# Interface changes in a minibinder against a Paracoccaceae N-acetyltransferase domain protein

The target was an N-acetyltransferase domain-containing protein from Paracoccaceae, and the sequence used may represent a single domain of it.

Target sequence: MYLETERLVINNLSLNDLQFLTDLDSDPVVRKFIDGKVKNFDETRQYISENIDSYLQLGFGRYAVRSKEDLNPIGICGFLMENYGVDFGYRFSQSAWGRGIAKEAANSVIKYGCDQLKLKKIVGIVLPDNIASEKILISSGFTFVSMDEVWGKTIKKYEIKN

Starting binder, 78 residues: MKTPEEIFEELLSKARDGKLDLETAIKILEKFDLTDKDAEKILNLFAKAFKHGYSPTEARRIFMIIKVALFRVLDESN

Co-folded model of the target and the binder:
């Protein structure tokens, strides 16, 4: 896949992104808003391999989000099949926070998922205190469904029905 | 009418016999009018079964087969 926005290029994640994603997922501040567990190099390689398998088997996965200026990755955004359905999620380097980048990526990727992938239902999960992420889901068209427990944590569950 | 638990046991039996591939999983699952909640329960049951005594590689392979089969069956039902 390939998407362009005002500031971003979004395309398939590959093993060339391994060092970037290792750096991202070793940051406990980044992981705090996901499941609180950092990942090492080998765990990250396995994550990328499973994501590539998802592209092949399901036609979707998490995508690399790159700055248009230098094409360096600054985060990931996209879809994974989770136990509760097709999950939309993202995470970005701290240097990208507070610049509207996550919202710009989310809007483009959600539109791709609805319009091109024809996904019938997309789930977004946020920790209750992650107000910024919740606002991005709402602005991308998600509506609140319930409070649930995922990975032993209470979460807010949001959905888009396409 | 089988429950999600009964469907899980059938799939797990095929996996233990080395007979679970994508085509087999779809054939088992498409017999039923599964909901998103049924699918979630089946996947949660597999997660519990694989916590102990299974290799990470084999567990991941079986999970991918079940996830793809459920996605395709639910997509066809909608």

The site comprised a target helix bearing Q46, E50, D53, S54, Q57 and L58, the adjacent F60, a strand and loop spanning M81 to V86, and a lysine-rich segment from L117 to K121. The binder faced it with helices 3 and 4. All structures and effects were computed, and none was measured experimentally. Each step was made on the best design so far, termed the baseline, and compared with it.

## The contact faces of helices 3 and 4

Step 1 introduced L43A in binder helix 3, where the leucine rested against target N83. The change was predicted to be tolerated, with affinity about the same, and was not kept. Alanine still reached N83, although binder E40 lost its contact with that residue. A large side chain therefore seemed unnecessary here.

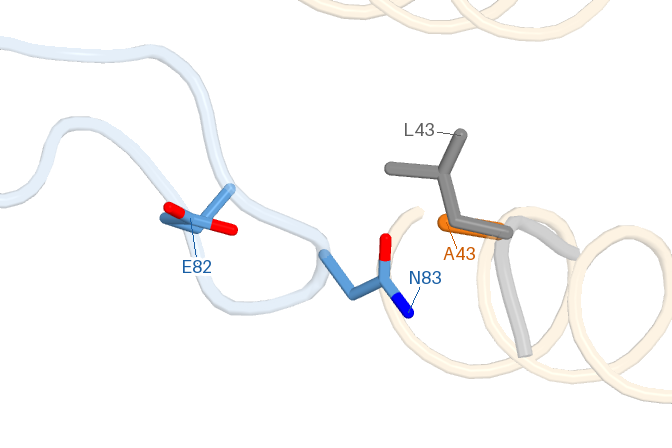
L43A beside target E82 and N83, with the old side chain in gray, the new one in orange and target residues in blue. These views use one predicted model apiece and draw its polar contacts as dashes; only those that persist from model to model count as bonds in the text.

Step 2 combined L43T/R60Y/M64I. Binder L43 had touched target N83, while in helix 4 R60 lay against Q46 and formed a salt bridge with E50, and M64 grazed E50, D53, S54 and Q57. Predicted affinity was lower, and the variant could not be placed reliably on the target. Loss of the charge pair may have contributed.

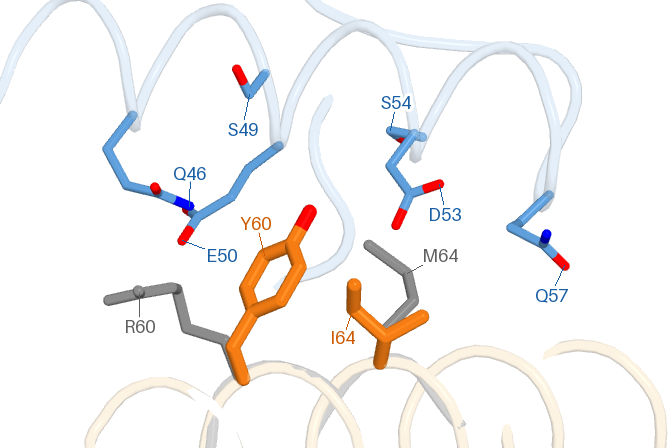
R60Y and M64I overlaid on the baseline pose, with target Q46, S49, E50, D53, S54 and Q57.

In step 3, K67W replaced a lysine that lay along target M81 and hydrogen-bonded to its backbone. This was predicted to be damaging. The binding geometry became uncertain, but a rigid indole probably could not reproduce the reach of lysine's flexible, amine-tipped chain.

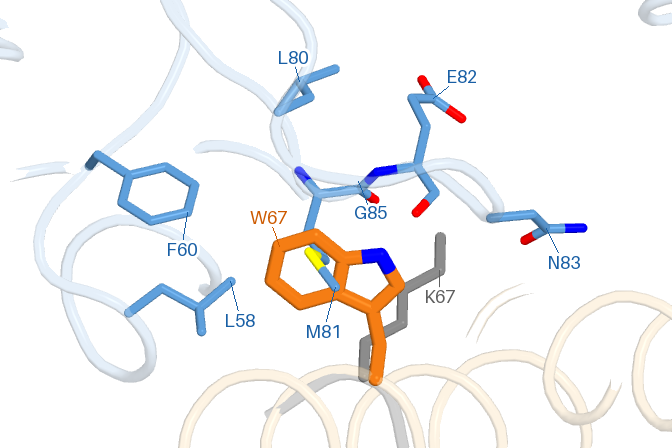
K67W overlaid on the baseline pose, with target L58, F60, L80, M81, E82, N83 and G85.

Step 4, A39L/E40D, altered an alanine with no stable target contact and a glutamate that leaned on target N83 and Y84. The pair lowered predicted affinity and gave no dependable model of the complex. Aspartate may have been too short to reach the loop, or leucine may have crowded its surroundings.

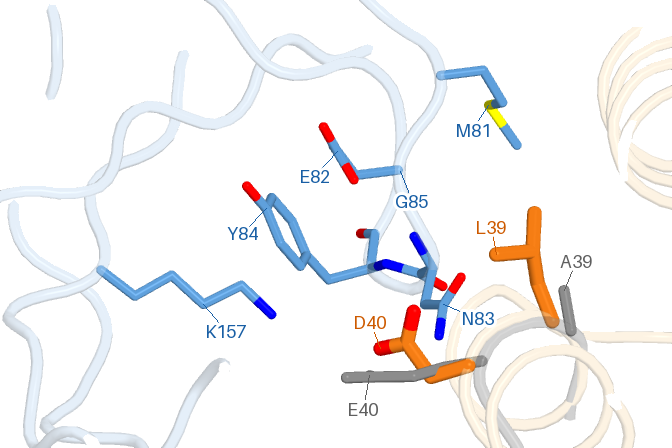
A39L and E40D superimposed on the baseline pose, with target M81, E82, N83, Y84, G85 and K157.

Step 5 tested M64H/F71M. Binder M64 only brushed the target helix, whereas F71 sat in a hydrophobic patch formed by target L58, F60, M81, V86 and L119. The combination was predicted to be damaging, and its contacts could not be assigned. Flexible methionine plausibly filled the patch less well than a flat ring, although the histidine could also have been responsible.

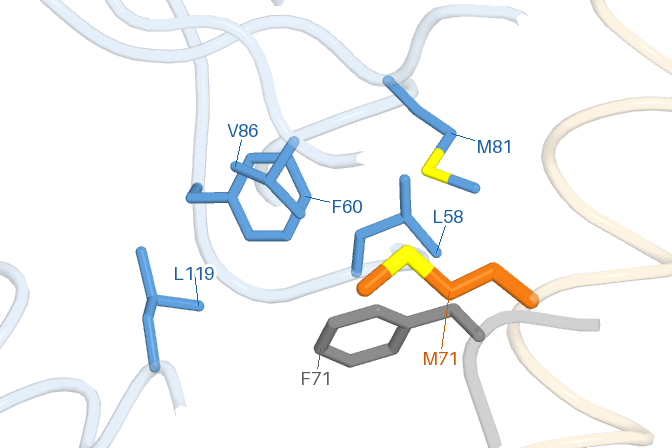
F71M among target L58, F60, M81, V86 and L119.

E40Q/R60Q/K67I, in step 6, changed the residues that supplied the contact with target N83 and Y84, the salt bridge to E50 and the hydrogen bond to the M81 backbone. Predicted affinity fell, and no trustworthy placement emerged. Glutamine cannot form a salt bridge and an isoleucine side chain cannot donate a hydrogen bond, so either loss may have mattered.

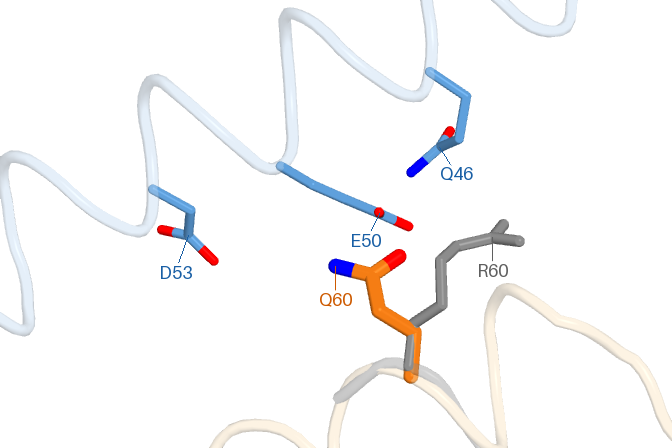
R60Q overlaid on the baseline pose, with target Q46, E50 and D53.

Step 7 made D36Q/V68L/F71V. Binder D36 had formed a salt bridge with target K121, V68 had touched L58, and F71 had occupied the hydrophobic patch. These changes were predicted to be damaging, leaving the starting design as the baseline. The binder's position was unresolved. An underfilled patch was one possible cause, as were the lost charge and the added bulk at position 68.

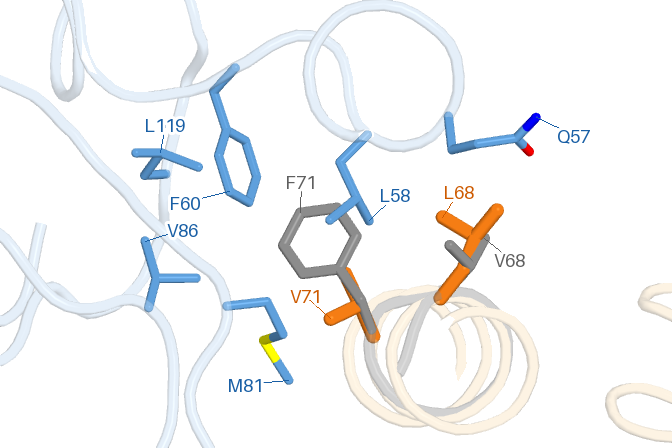
F71V and V68L superimposed on the baseline pose, with target Q57, L58, F60, M81, V86 and L119.

## Positions facing target N83 and the target helix

Step 8 introduced F63M in helix 4, where the phenylalanine made only glancing contact with target N83. Predicted affinity was much higher, and the variant became the baseline. M63 had no stable contact with the target, so direct contacts did not explain the gain. A more adaptable side chain may have let the binder's helices settle better against the site.

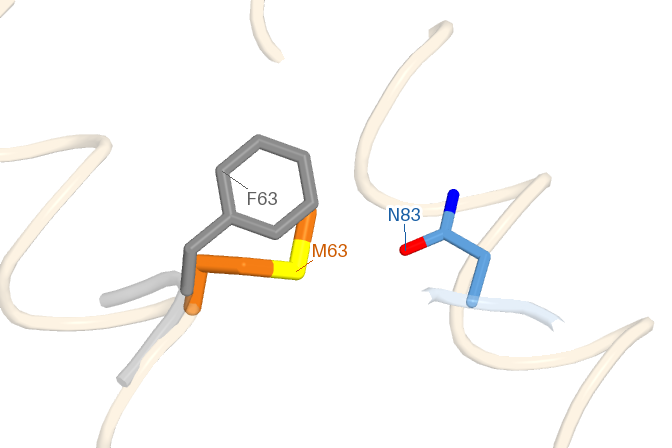
F63M near target N83.

Step 9, L43M/N44Q/M64L, replaced the leucine touching target N83, the asparagine hydrogen-bonded to it and the methionine skimming the target helix. The set was predicted to be strongly damaging, and the complex could not be modelled with confidence. The extra methylene of glutamine might have displaced the amide from its partner, but that change was not tested alone.

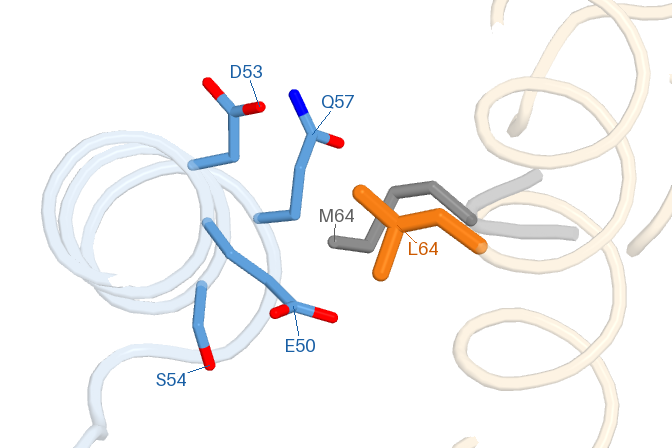
M64L beside target E50, D53, S54 and Q57.

In step 10, L43S/R72E changed the same leucine at target N83 and an arginine that, in this baseline, only grazed target Q57. Predicted affinity dropped sharply, and no reliable binding arrangement was found. Because alanine had been tolerated at position 43, lost bulk alone was an unlikely cause. Serine's polarity and weaker helix preference, or the charge reversal at 72, were more plausible.

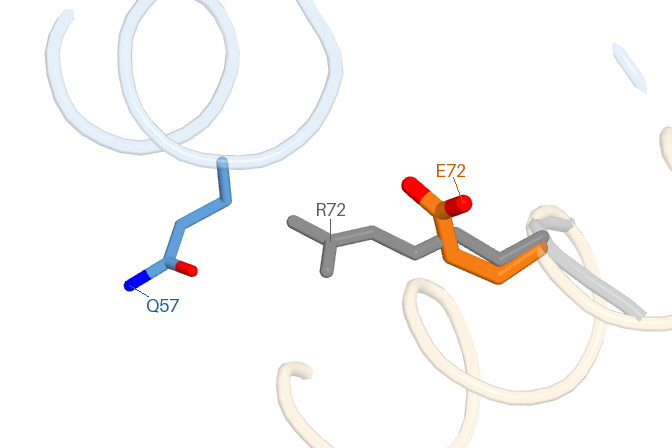
R72E overlaid on the baseline pose, with target Q57.

Step 11 paired M64F/D75S. Binder M64 lightly touched target E50, D53, S54 and Q57, while D75 held target K120 through a salt bridge and a hydrogen bond from its own backbone. The pair was predicted to be advantageous and was carried forward. F64 lay against D53, S54 and Q57, and S75 kept only the backbone bond. Binder K67 also gained contact with target E82, and R72 a hydrogen bond to Q57. Fuller coverage of the target helix by the ring may have outweighed the lost salt bridge, though the two changes were not separated.

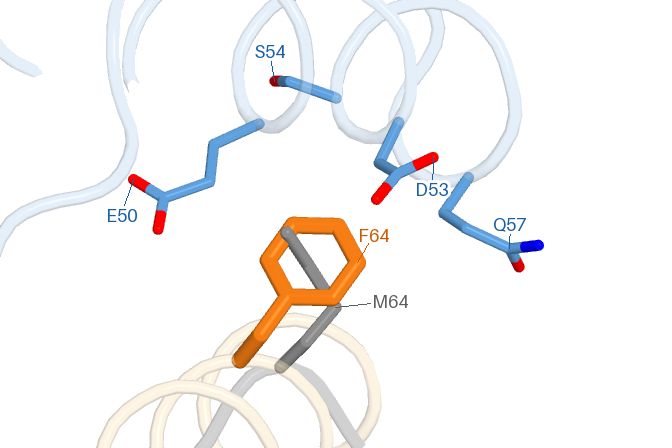
M64F beside target E50, D53, S54 and Q57.

Step 12 examined R60Q alone, replacing the arginine paired with target E50. Predicted affinity was much lower. Glutamine still touched E50 and hydrogen-bonded to both it and target Q46, which suggested that neutral hydrogen bonds could not substitute for a positive charge here. This agreed with steps 2 and 6, in which the charge had also been removed.

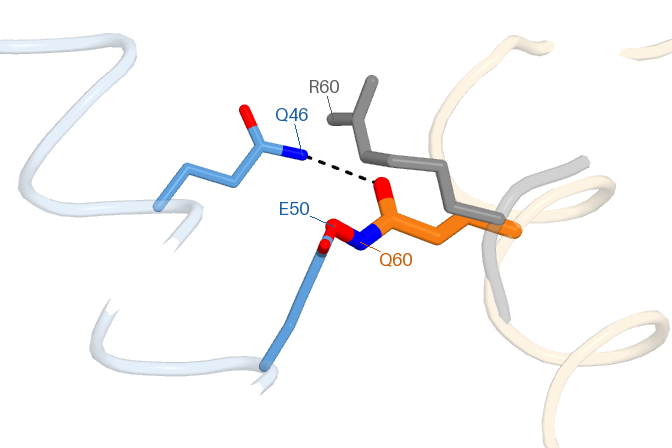
R60Q with target Q46 and E50.

## The hydrophobic patch and its rim

Step 13 introduced E40L/F71P at the glutamate beside target N83 and Y84 and the phenylalanine in the hydrophobic patch. The changes were predicted to be severely damaging, and the binder had no well-defined placement. Proline removes both the ring and a backbone hydrogen-bond donor, so it probably disturbed helix 4 as well as the patch. The share due to E40L was unknown.

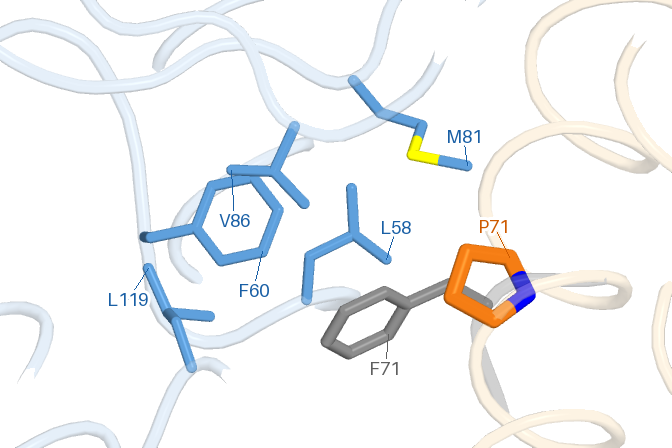
F71P superimposed on the baseline pose, with target L58, F60, M81, V86 and L119.

In step 14, L70V shortened a helix 4 residue that had no persistent target contact. Predicted affinity rose, and the change entered the baseline. V70 lightly touched target M81, while binder N78 lost contact with target K120. These small shifts did not clearly explain the result, although the smaller side chain may have eased the fit near M81.

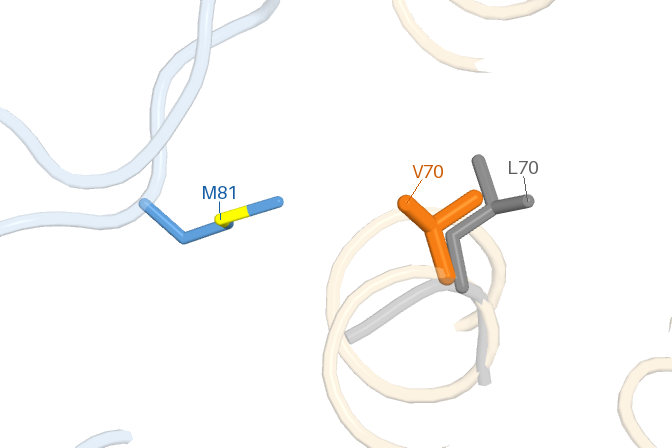
L70V near target M81.

Step 15 combined L22P/F32T/S75Q. Binder L22, in helix 2, brushed target Q57, the loop residue F32 had no stable target contact, and S75 bonded through its backbone to target K120. The combination was predicted to be advantageous, and all three changes were kept. Q75 retained that bond and added a hydrogen bond to the backbone of target K118, whereas P22 and T32 made no lasting target contact. Glutamine's longer reach offered an explanation, but effects of the other changes on the binder's fold could not be excluded.

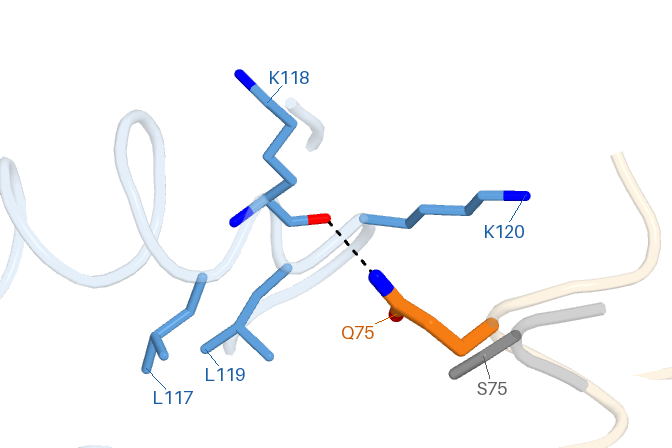
S75Q with target L117, K118, L119 and K120.

Step 16, K67F, replaced the lysine that lay against target M81 and E82 and hydrogen-bonded to the M81 backbone. Predicted affinity was lower than that of the baseline. Phenylalanine touched both residues but lacked the hydrogen bond. Together with the tryptophan and isoleucine variants, this pointed to a role for the lysine amine that nonpolar contact could not fill.

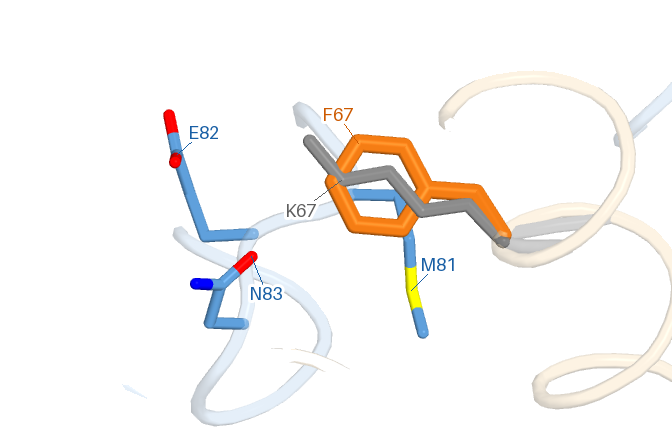
K67F beside target M81, E82 and N83.

Step 17 made V68M, where the valine rested on target Q57 and L58. The change was predicted to be damaging and was not retained. Methionine touched the same residues, and binder N78 regained contact with target K120, so the contacts did not account for the loss. A compact side chain may simply have fitted this space better.

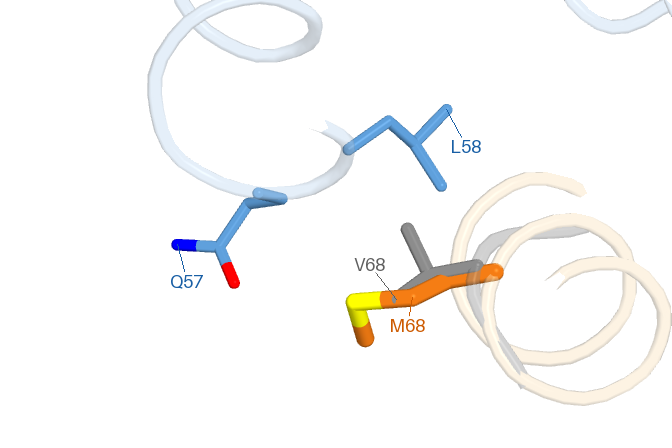
V68M with target Q57 and L58.

## The complete interface

The best design carried L22P/F32T/F63M/M64F/L70V/D75Q relative to the start. Its predicted affinity was much higher, and its interface was modelled with confidence.

Final binder sequence: MKTPEEIFEELLSKARDGKLDPETAIKILEKTDLTDKDAEKILNLFAKAFKHGYSPTEARRIMFIIKVAVFRVLQESN

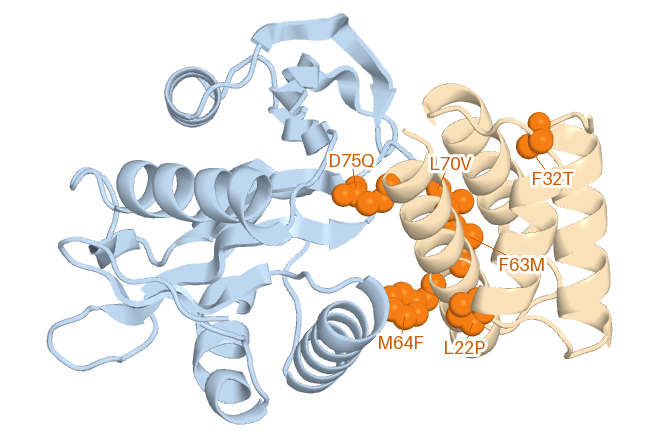
The final complex, with the target in pale blue, the binder in pale orange and side chains that differ from the start as orange spheres.

The predictions favored an interface carried mainly by binder helix 4, with aromatic F71 in the patch of target L58, F60, M81, V86 and L119, and compact valines at 68 and 70 beside it. Single changes supported a positive charge at binder position 60 opposite target E50, a lysine at 67 reaching the M81 backbone, and methionine over phenylalanine at 63. Combined changes were consistent with an aromatic ring at 64 against the target helix and a glutamine at 75 reaching the K118 backbone. The favored design also kept binder D36 paired with target K121, E40 and N44 at the N83 loop, and R72 bonded to Q57, while position 43 accepted alanine.

The predictions disfavored neutralizing binder position 60, placing aromatic residues at 67 and lengthening the side chain at 68. Every variant that replaced binder F71, D36, E40, N44 or R72 also had lower predicted affinity, although each of those carried other changes as well.